# Fitting a minibinder to a helical face of a MerR-type protein

The surface this binder covers is a long, largely hydrophobic stretch of helix, lined with leucines and edged with charges, together with a neighboring patch of polar and aromatic side chains. It belongs to an HTH merR-type domain-containing protein from a Bacteroidota bacterium.

Target sequence: MPSTKRYYTLSEIATLLHVPEYQARRWVRLFLALPPRKMYRIPAESLPLLQKVRTGVYVHRLRGQELRAFVEGKANLPTAVDYPTLLRTLLAEIEACLKELGDPPLKEP

Starting binder: HLSKREKHKIVAEILITTVITGKMVIRKVKKLRKAGKLKKAERMAKRMKRVLRKALRGGRRFLKANQ

Computed backbone of the complex, before any changes:
Amino acid sequence: MPSTKRYYTLSEIATLLHVPEYQARRWVRLFLALPPRKMYRIPAESLPLLQKVRTGVYVHRLRGQELRAFVEGKANLPTAVDYPTLLRTLLAEIEACLKELGDPPLKEP
Amino acid sequence: HLSKREKHKIVAEILITTVITGKMVIRKVKKLRKAGKLKKAERMAKRMKRVLRKALRGGRRFLKANQ
């Protein structure tokens, strides 16, 4: 038998999904309908659902009802993920950050 | 030997993980800038830029081969 682990903590879920813990907590609350808890016991069989949420958020940039529709299989989305466009957008953002670091930030009121 | 489908899954996970990491690094760079830690922000941003450029080269070649 592989691991006998049938439940994960939020920290373990965040590690498995490669997302910050606050994001994993939000998704557990929103999509698993679990009440707020100090220590979650997230069923291992919930991972595919949470992975789909991750895809909706980070690949398709969905939020709110659009994200829920995607997770439930009701969204009409592109058939292929355009990873080059996603990566180019991030590259442009990081380059903008570097430009701002080369110019000292201006004080705001 | 990994099948074509298994290779696609591994590459897709690498790419989505890179996207997530990129978003997190951008947020951290902006936070470090506000905190006045400009050299640390610059180093982190330059490292992430290199990672993103490598991912674009590798991901583009893989995606062409899969079409």

The binder has 67 residues and lays two helices against the target. Both meet the target helix running from Tyr83 to Leu101, and the first also reaches the patch around the target's His18, Arg54 and Tyr58. Each variant is made from the best design so far, called the parent. All structures and outcomes here are model predictions, untested at the bench.

## Arg27Gln

If you make Arg27Gln in this binder, predicted binding stays put. Neither the arginine nor the glutamine holds a steady contact with the target, so the charge at this spot on the first helix seems to matter little. The starting design remains the parent.

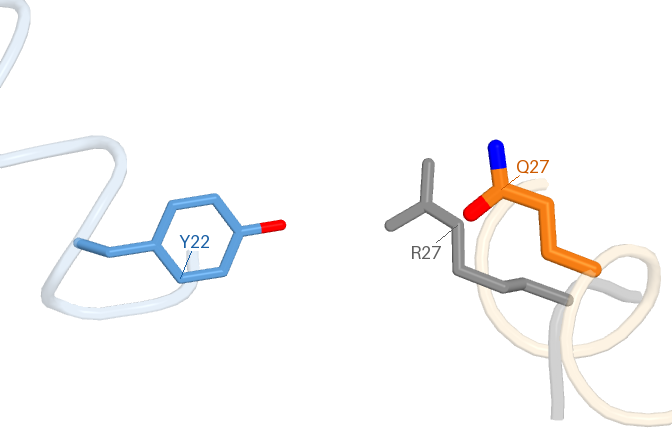
Arg27Gln near the target's Tyr22, with the old side chain in gray, the new one in orange and target residues in blue. Only one of the repeated predictions is pictured each time, with dashes for its possible hydrogen bonds; the discussion ignores those that don't recur across predictions.

## Thr17Gly + Arg53Tyr

Against the parent, Thr17Gly + Arg53Tyr comes out equivalent in predicted binding. The binder's Thr17 rests on the target's His18, and its Arg53, in the second helix, on Leu91. Glycine and tyrosine only graze those partners. The old contacts may be modest ones, or a new contact between the binder's Leu63 and the target's Tyr83 may compensate. Neither change is kept.

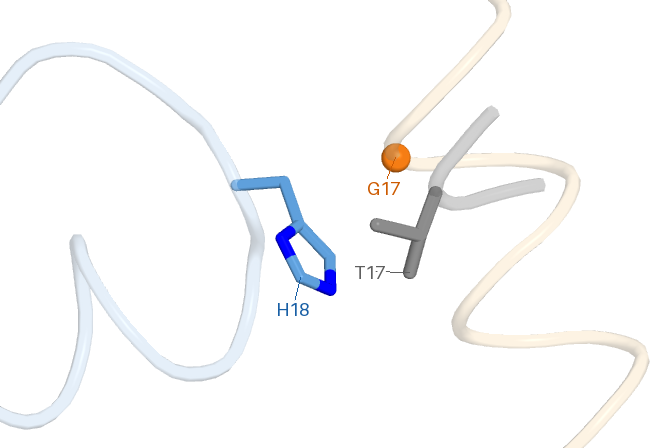
Thr17Gly beside the target's His18.

## Glu13Ile + Arg60Lys

Glu13Ile + Arg60Lys renders the binder far weaker in the prediction. Glu13, in the first helix, forms a salt bridge with the target's Arg54, whereas isoleucine finds no steady partner. The binder's Ile20 and Lys23 also lose their contacts with the target's Val19 and Tyr58, respectively. Lysine at binder position 60 stays near the like charge of the target's Arg88, just as arginine does. The lost bridge is the likelier cause, though the pair cannot prove it, and both changes are dropped.

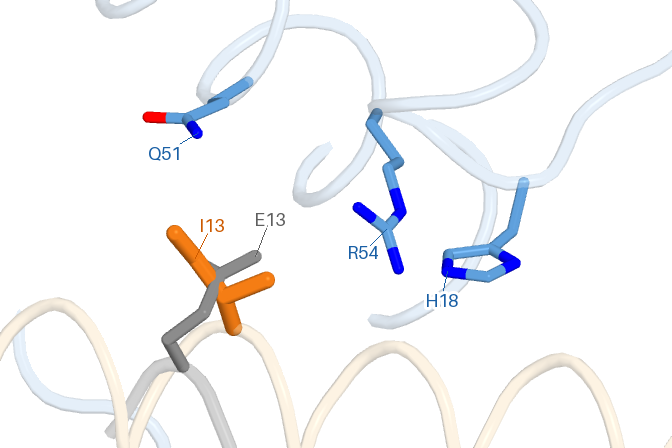
Glu13Ile with the target's His18, Gln51 and Arg54.

## Leu63Asp

When Leu63Asp is introduced into the parent, modelled binding holds steady. This leucine, late in the second helix, has no steady contact here. Aspartate touches the target's Pro84 but also comes near the negative charge of Asp82, so a small gain and a small repulsion may cancel. Leucine stays.

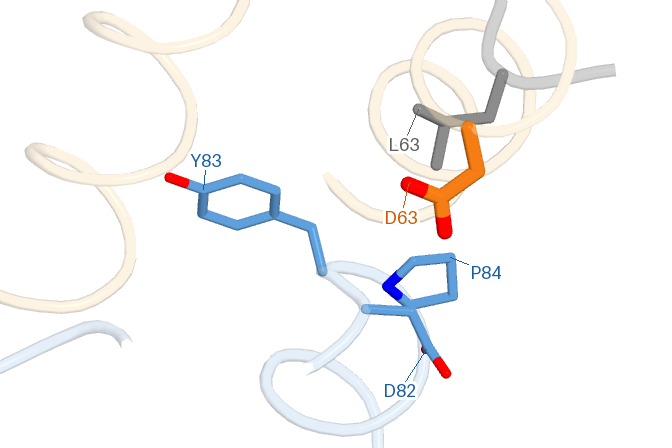
Leu63Asp next to the target's Asp82, Tyr83 and Pro84.

## Ala12Arg + Leu15Arg

With Ala12Arg + Leu15Arg, the complex is predicted to form far less readily. In the parent, the binder's Leu15 lies against the target's Tyr83, and Ala12 just brushes the same ring. The variant docks differently, with Arg15 bridging to the target's Glu93 and Arg12 making no steady contact. Long, charged side chains probably suit the area around Tyr83 poorly, although either one could be responsible. The pair is discarded.

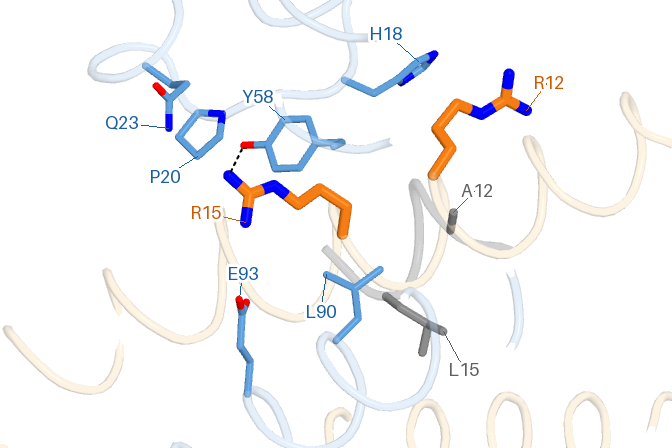
Leu15Arg and Ala12Arg, with the old binder laid onto the new pose, among target residues including His18, Tyr58, Leu90 and Glu93.

## Gly22Ala

For Gly22Ala, the computed verdict is improved binding relative to the parent. Glycine in the first helix hardly reaches the target's Leu90, while alanine's methyl group settles against it. The binder's Ile26 also gains contact with the target's Ile94. Filling a small hydrophobic gap is a plausible explanation, and alanine generally favors a helix more than glycine does. This variant becomes the parent.

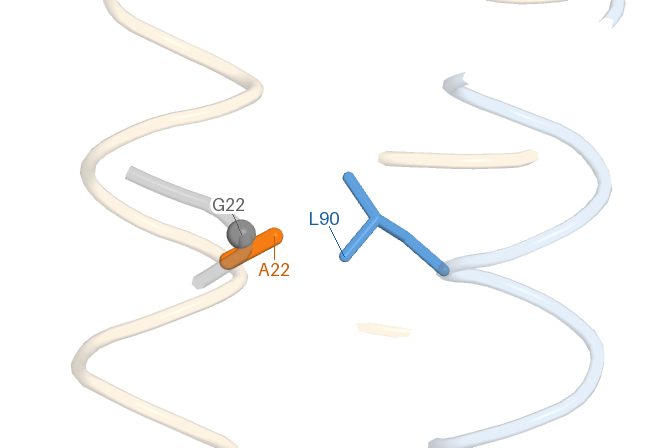
Gly22Ala facing the target's Leu90.

## Leu38Ala + Glu42Leu

Make Leu38Ala + Glu42Leu, and expected binding stays where it is. Both positions lie in the second helix, near the target's Leu101. Shortening Leu38 nearly removes its contact with that residue, while Leu42 makes firm contact where glutamate only skimmed Leu98 and Leu101. One leucine appears to stand in for the other, and the parent is retained.

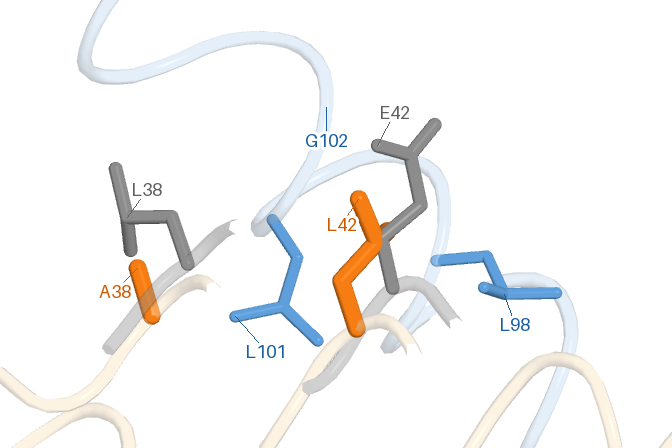
Glu42Leu and Leu38Ala by the target's Leu98, Leu101 and Gly102.

## Glu13Pro + Lys49Tyr

Set beside the parent, Glu13Pro + Lys49Tyr is predicted to bind worse. Proline gives up the salt bridge to the target's Arg54 and may also strain the first helix. In the second helix, tyrosine keeps the contacts Lys49 makes with the target's Leu91, Ile94 and Glu95, and adds Leu98. However, the parent's bridge from binder Arg53 to target Glu95 disappears, as does the contact from binder Lys23 to Tyr58. Suspicion again falls on position 13, though the tyrosine's own effect is unknown. Neither change carries forward.

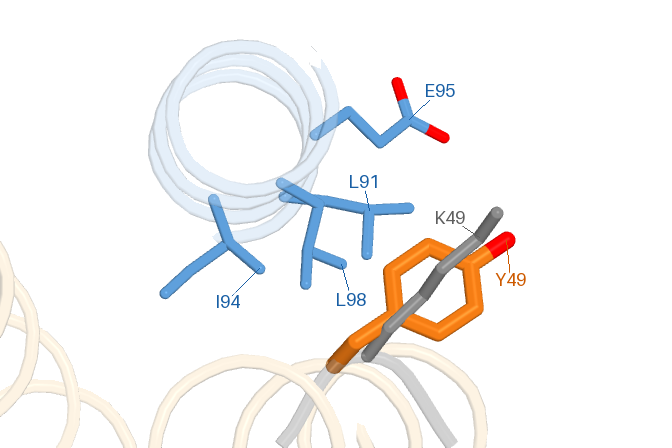
Lys49Tyr over the target's Leu91, Ile94, Glu95 and Leu98.

## Ile16Glu

Ile16Glu makes the binder less potent, by prediction. Isoleucine in the first helix sits against the target's Arg54 and Val59. Glutamate looks well connected, bridging to Arg54, hydrogen bonding to Thr55 and touching Val59 and Tyr83, so these contacts do not explain the decline. Perhaps taking a charge out of water and into a partly nonpolar site costs more than the new bonds repay. The change is set aside.

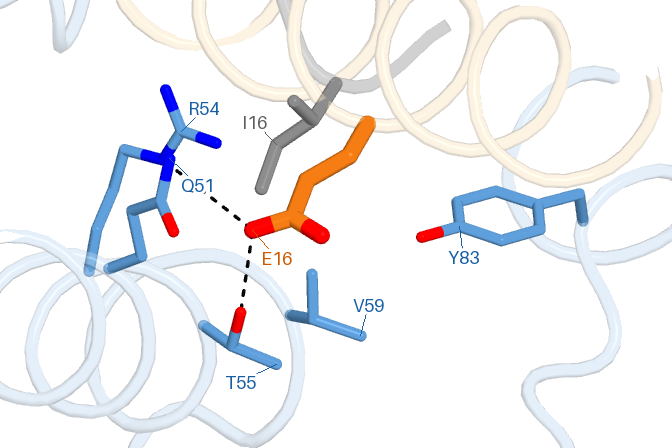
Ile16Glu among the target's Gln51, Arg54, Thr55, Val59 and Tyr83.

## Glu13Met + Leu15Ile

Once Glu13Met + Leu15Ile goes into the parent, predicted binding declines sharply. Isoleucine meets the target's Tyr83 as Leu15 does, but methionine has no steady contact. The target's Arg54 loses both its salt bridge and its contact with the binder's Ile20. Every replacement of Glu13 so far has come with a setback, which points to the bridge, although each had a companion change. The parent stands.

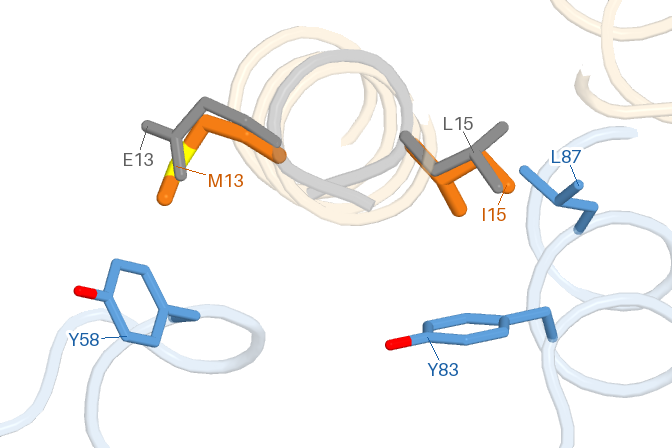
Leu15Ile and Glu13Met, with the old binder laid onto the new pose, near the target's Tyr58, Tyr83 and Leu87.

## Lys46Asn + Leu52Ala

Upon Lys46Asn + Leu52Ala, the modelled complex forms less readily. Both changes are in the second helix, where asparagine preserves the contact of Lys46 with the target's Leu98. Leu52 spans the target's Leu90 and Leu91, but alanine reaches neither and touches Leu87 instead. The binder's Thr18 and Val19 also pick up Leu87, while its Lys49 trades Ile94 for Leu98. Losing hydrophobic bulk at position 52 is the more probable cause, and the pair is not kept.

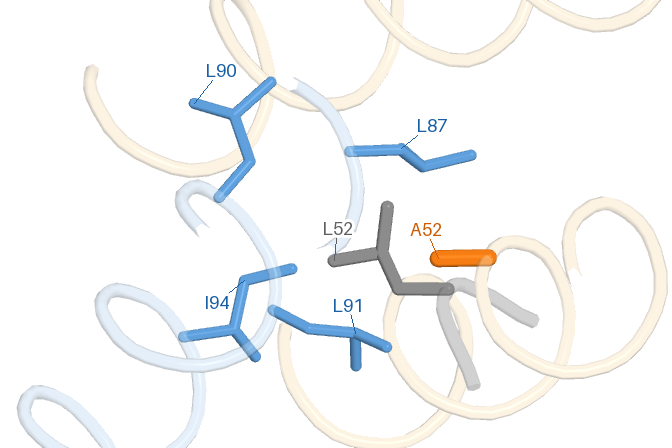
Leu52Ala with the target's Leu87, Leu90, Leu91 and Ile94.

## Val19Ala

The prediction for Val19Ala is weakened binding relative to the parent. From the first helix, valine nestles among the target's Tyr83, Leu86 and Leu90, and alanine retains only Leu86. The smaller side chain probably leaves this hydrophobic site underfilled, despite a new contact between the binder's Ala12 and Tyr83. Valine stays.

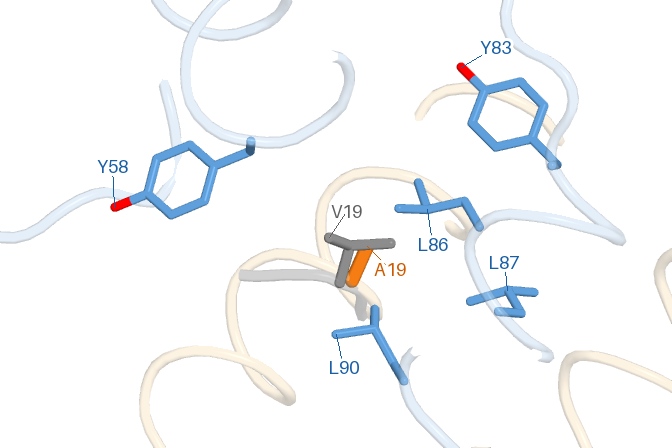
Val19Ala amid the target's Tyr58, Tyr83, Leu86, Leu87 and Leu90.

## Leu63Ile

If you swap in Leu63Ile, computed binding stays level. In the current parent, the binder's Leu63 does touch the target's Pro84, and isoleucine does the same. The different branching seems unimportant at this edge of the interface, and the change is not adopted.

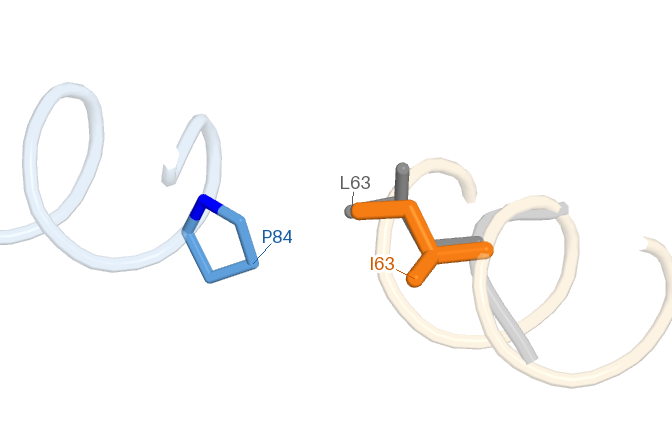
Leu63Ile against the target's Pro84.

## Leu63Asn

Compared with the parent, Leu63Asn is expected to bind about equally well. Asparagine still touches the target's Pro84, now joined by the binder's Arg60, while binder residues Ile26 and Leu56 lose contact with Ile94 and Leu87, respectively. With charged, nonpolar and neutral polar replacements all tolerated, position 63 looks permissive. The parent is unchanged.

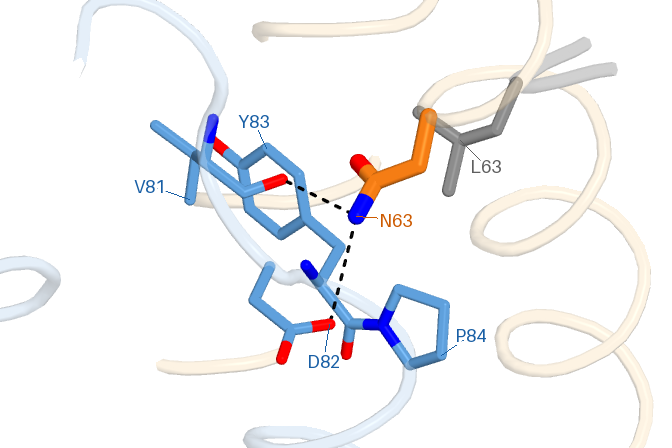
Leu63Asn alongside the target's Val81, Asp82, Tyr83 and Pro84.

## Leu15Ala + Lys23Arg

Leu15Ala + Lys23Arg renders the binder more potent in the model. Alanine still contacts the target's Tyr83, so a large side chain is evidently not required at position 15. Further along the first helix, Lys23 leans on the target's Tyr58. Arginine hydrogen bonds to that residue's backbone and lies against Leu90 and Arg61, despite the latter's like charge. The binder's Thr18 also gains contact with the target's Leu87.

Arginine's reach and hydrogen bonding could explain the gain, but so could a closer fit around the smaller alanine. Both changes enter the new parent.

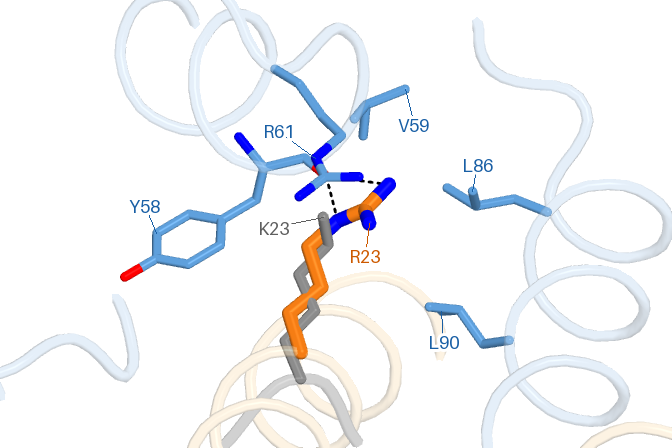
Lys23Arg with the target's Tyr58, Val59, Arg61, Leu86 and Leu90.

## Ile16Met

When Ile16Met is introduced, predicted binding improves. In this parent, the binder's Ile16 contacts the target's Arg54 and Tyr83. Methionine keeps both and extends to Thr55 and Val59. Glutamate reached these same residues and fared worse, which suggests that the site rewards a long, flexible side chain provided it is nonpolar. The variant takes over as parent.

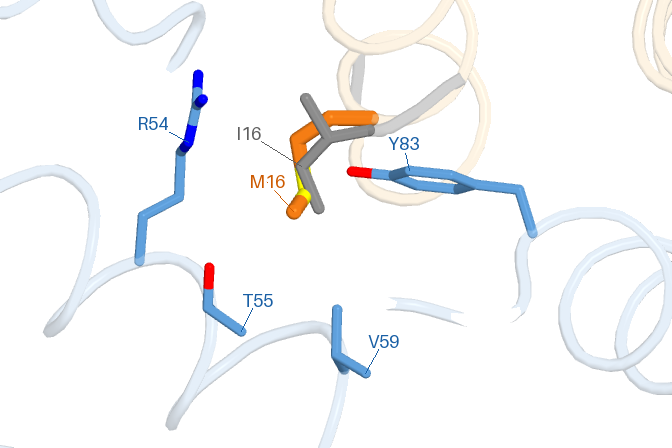
Ile16Met among the target's Arg54, Thr55, Val59 and Tyr83.

## Ala45Lys

With Ala45Lys, the complex is expected to form much less readily. Alanine in the second helix fits against the target's Ile94 and Leu98. Lysine meets Leu101 instead, and the binder adopts a different pose. There is probably no room for a long, charged side chain where these helices come together, so alanine is retained.

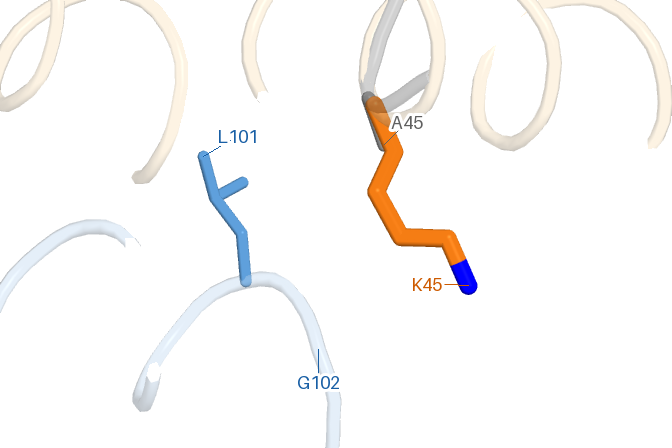
Ala45Lys, with the old binder laid onto the new pose, near the target's Leu101 and Gly102.

## The resulting binder

The best design overall carries Leu15Ala + Ile16Met + Gly22Ala + Lys23Arg, all in the first helix. It is predicted to bind far better than the starting design, and its interface is modelled with confidence.

Final sequence: HLSKREKHKIVAEIAMTTVITARMVIRKVKKLRKAGKLKKAERMAKRMKRVLRKALRGGRRFLKANQ

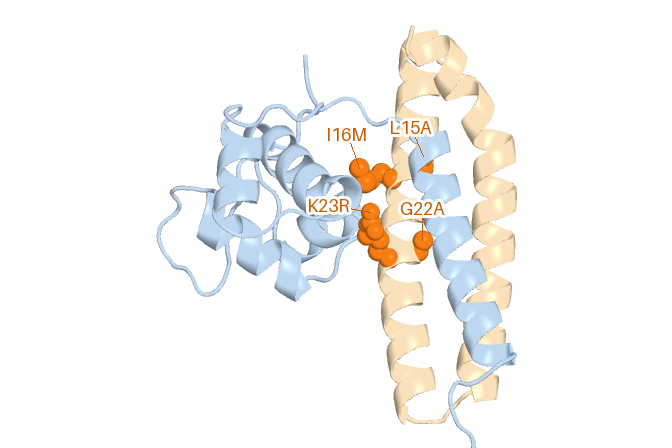
The whole final complex, with the target in pale blue, the binder in pale orange and the side chains that differ from the start as orange spheres.

## What this target wants

The predictions favor nonpolar side chains sized to their sites. On the binder's first helix, that means methionine at 16 for the target's Thr55, Val59 and Tyr83, valine at 19 for Tyr83, Leu86 and Leu90, and alanine at 22 for Leu90. On the second, it means alanine at 45 against Ile94 and Leu98, and probably leucine at 52 across Leu90 and Leu91.

On evidence from paired changes, they also favor the binder's Glu13 bridging to the target's Arg54, and the combination of binder Ala15 with Arg23, which bonds to the backbone of the target's Tyr58. Binder positions 27 and 63 tolerate the replacements tried, and a leucine at either 38 or 42 can cover the target's Leu101.

The models argue against removing the acid at binder position 13, shrinking 19 or 52, and placing glutamate at 16, lysine at 45 or arginines at 12 and 15 together. A new salt bridge is not enough to recommend a change, especially where it brings a charge into a nonpolar site.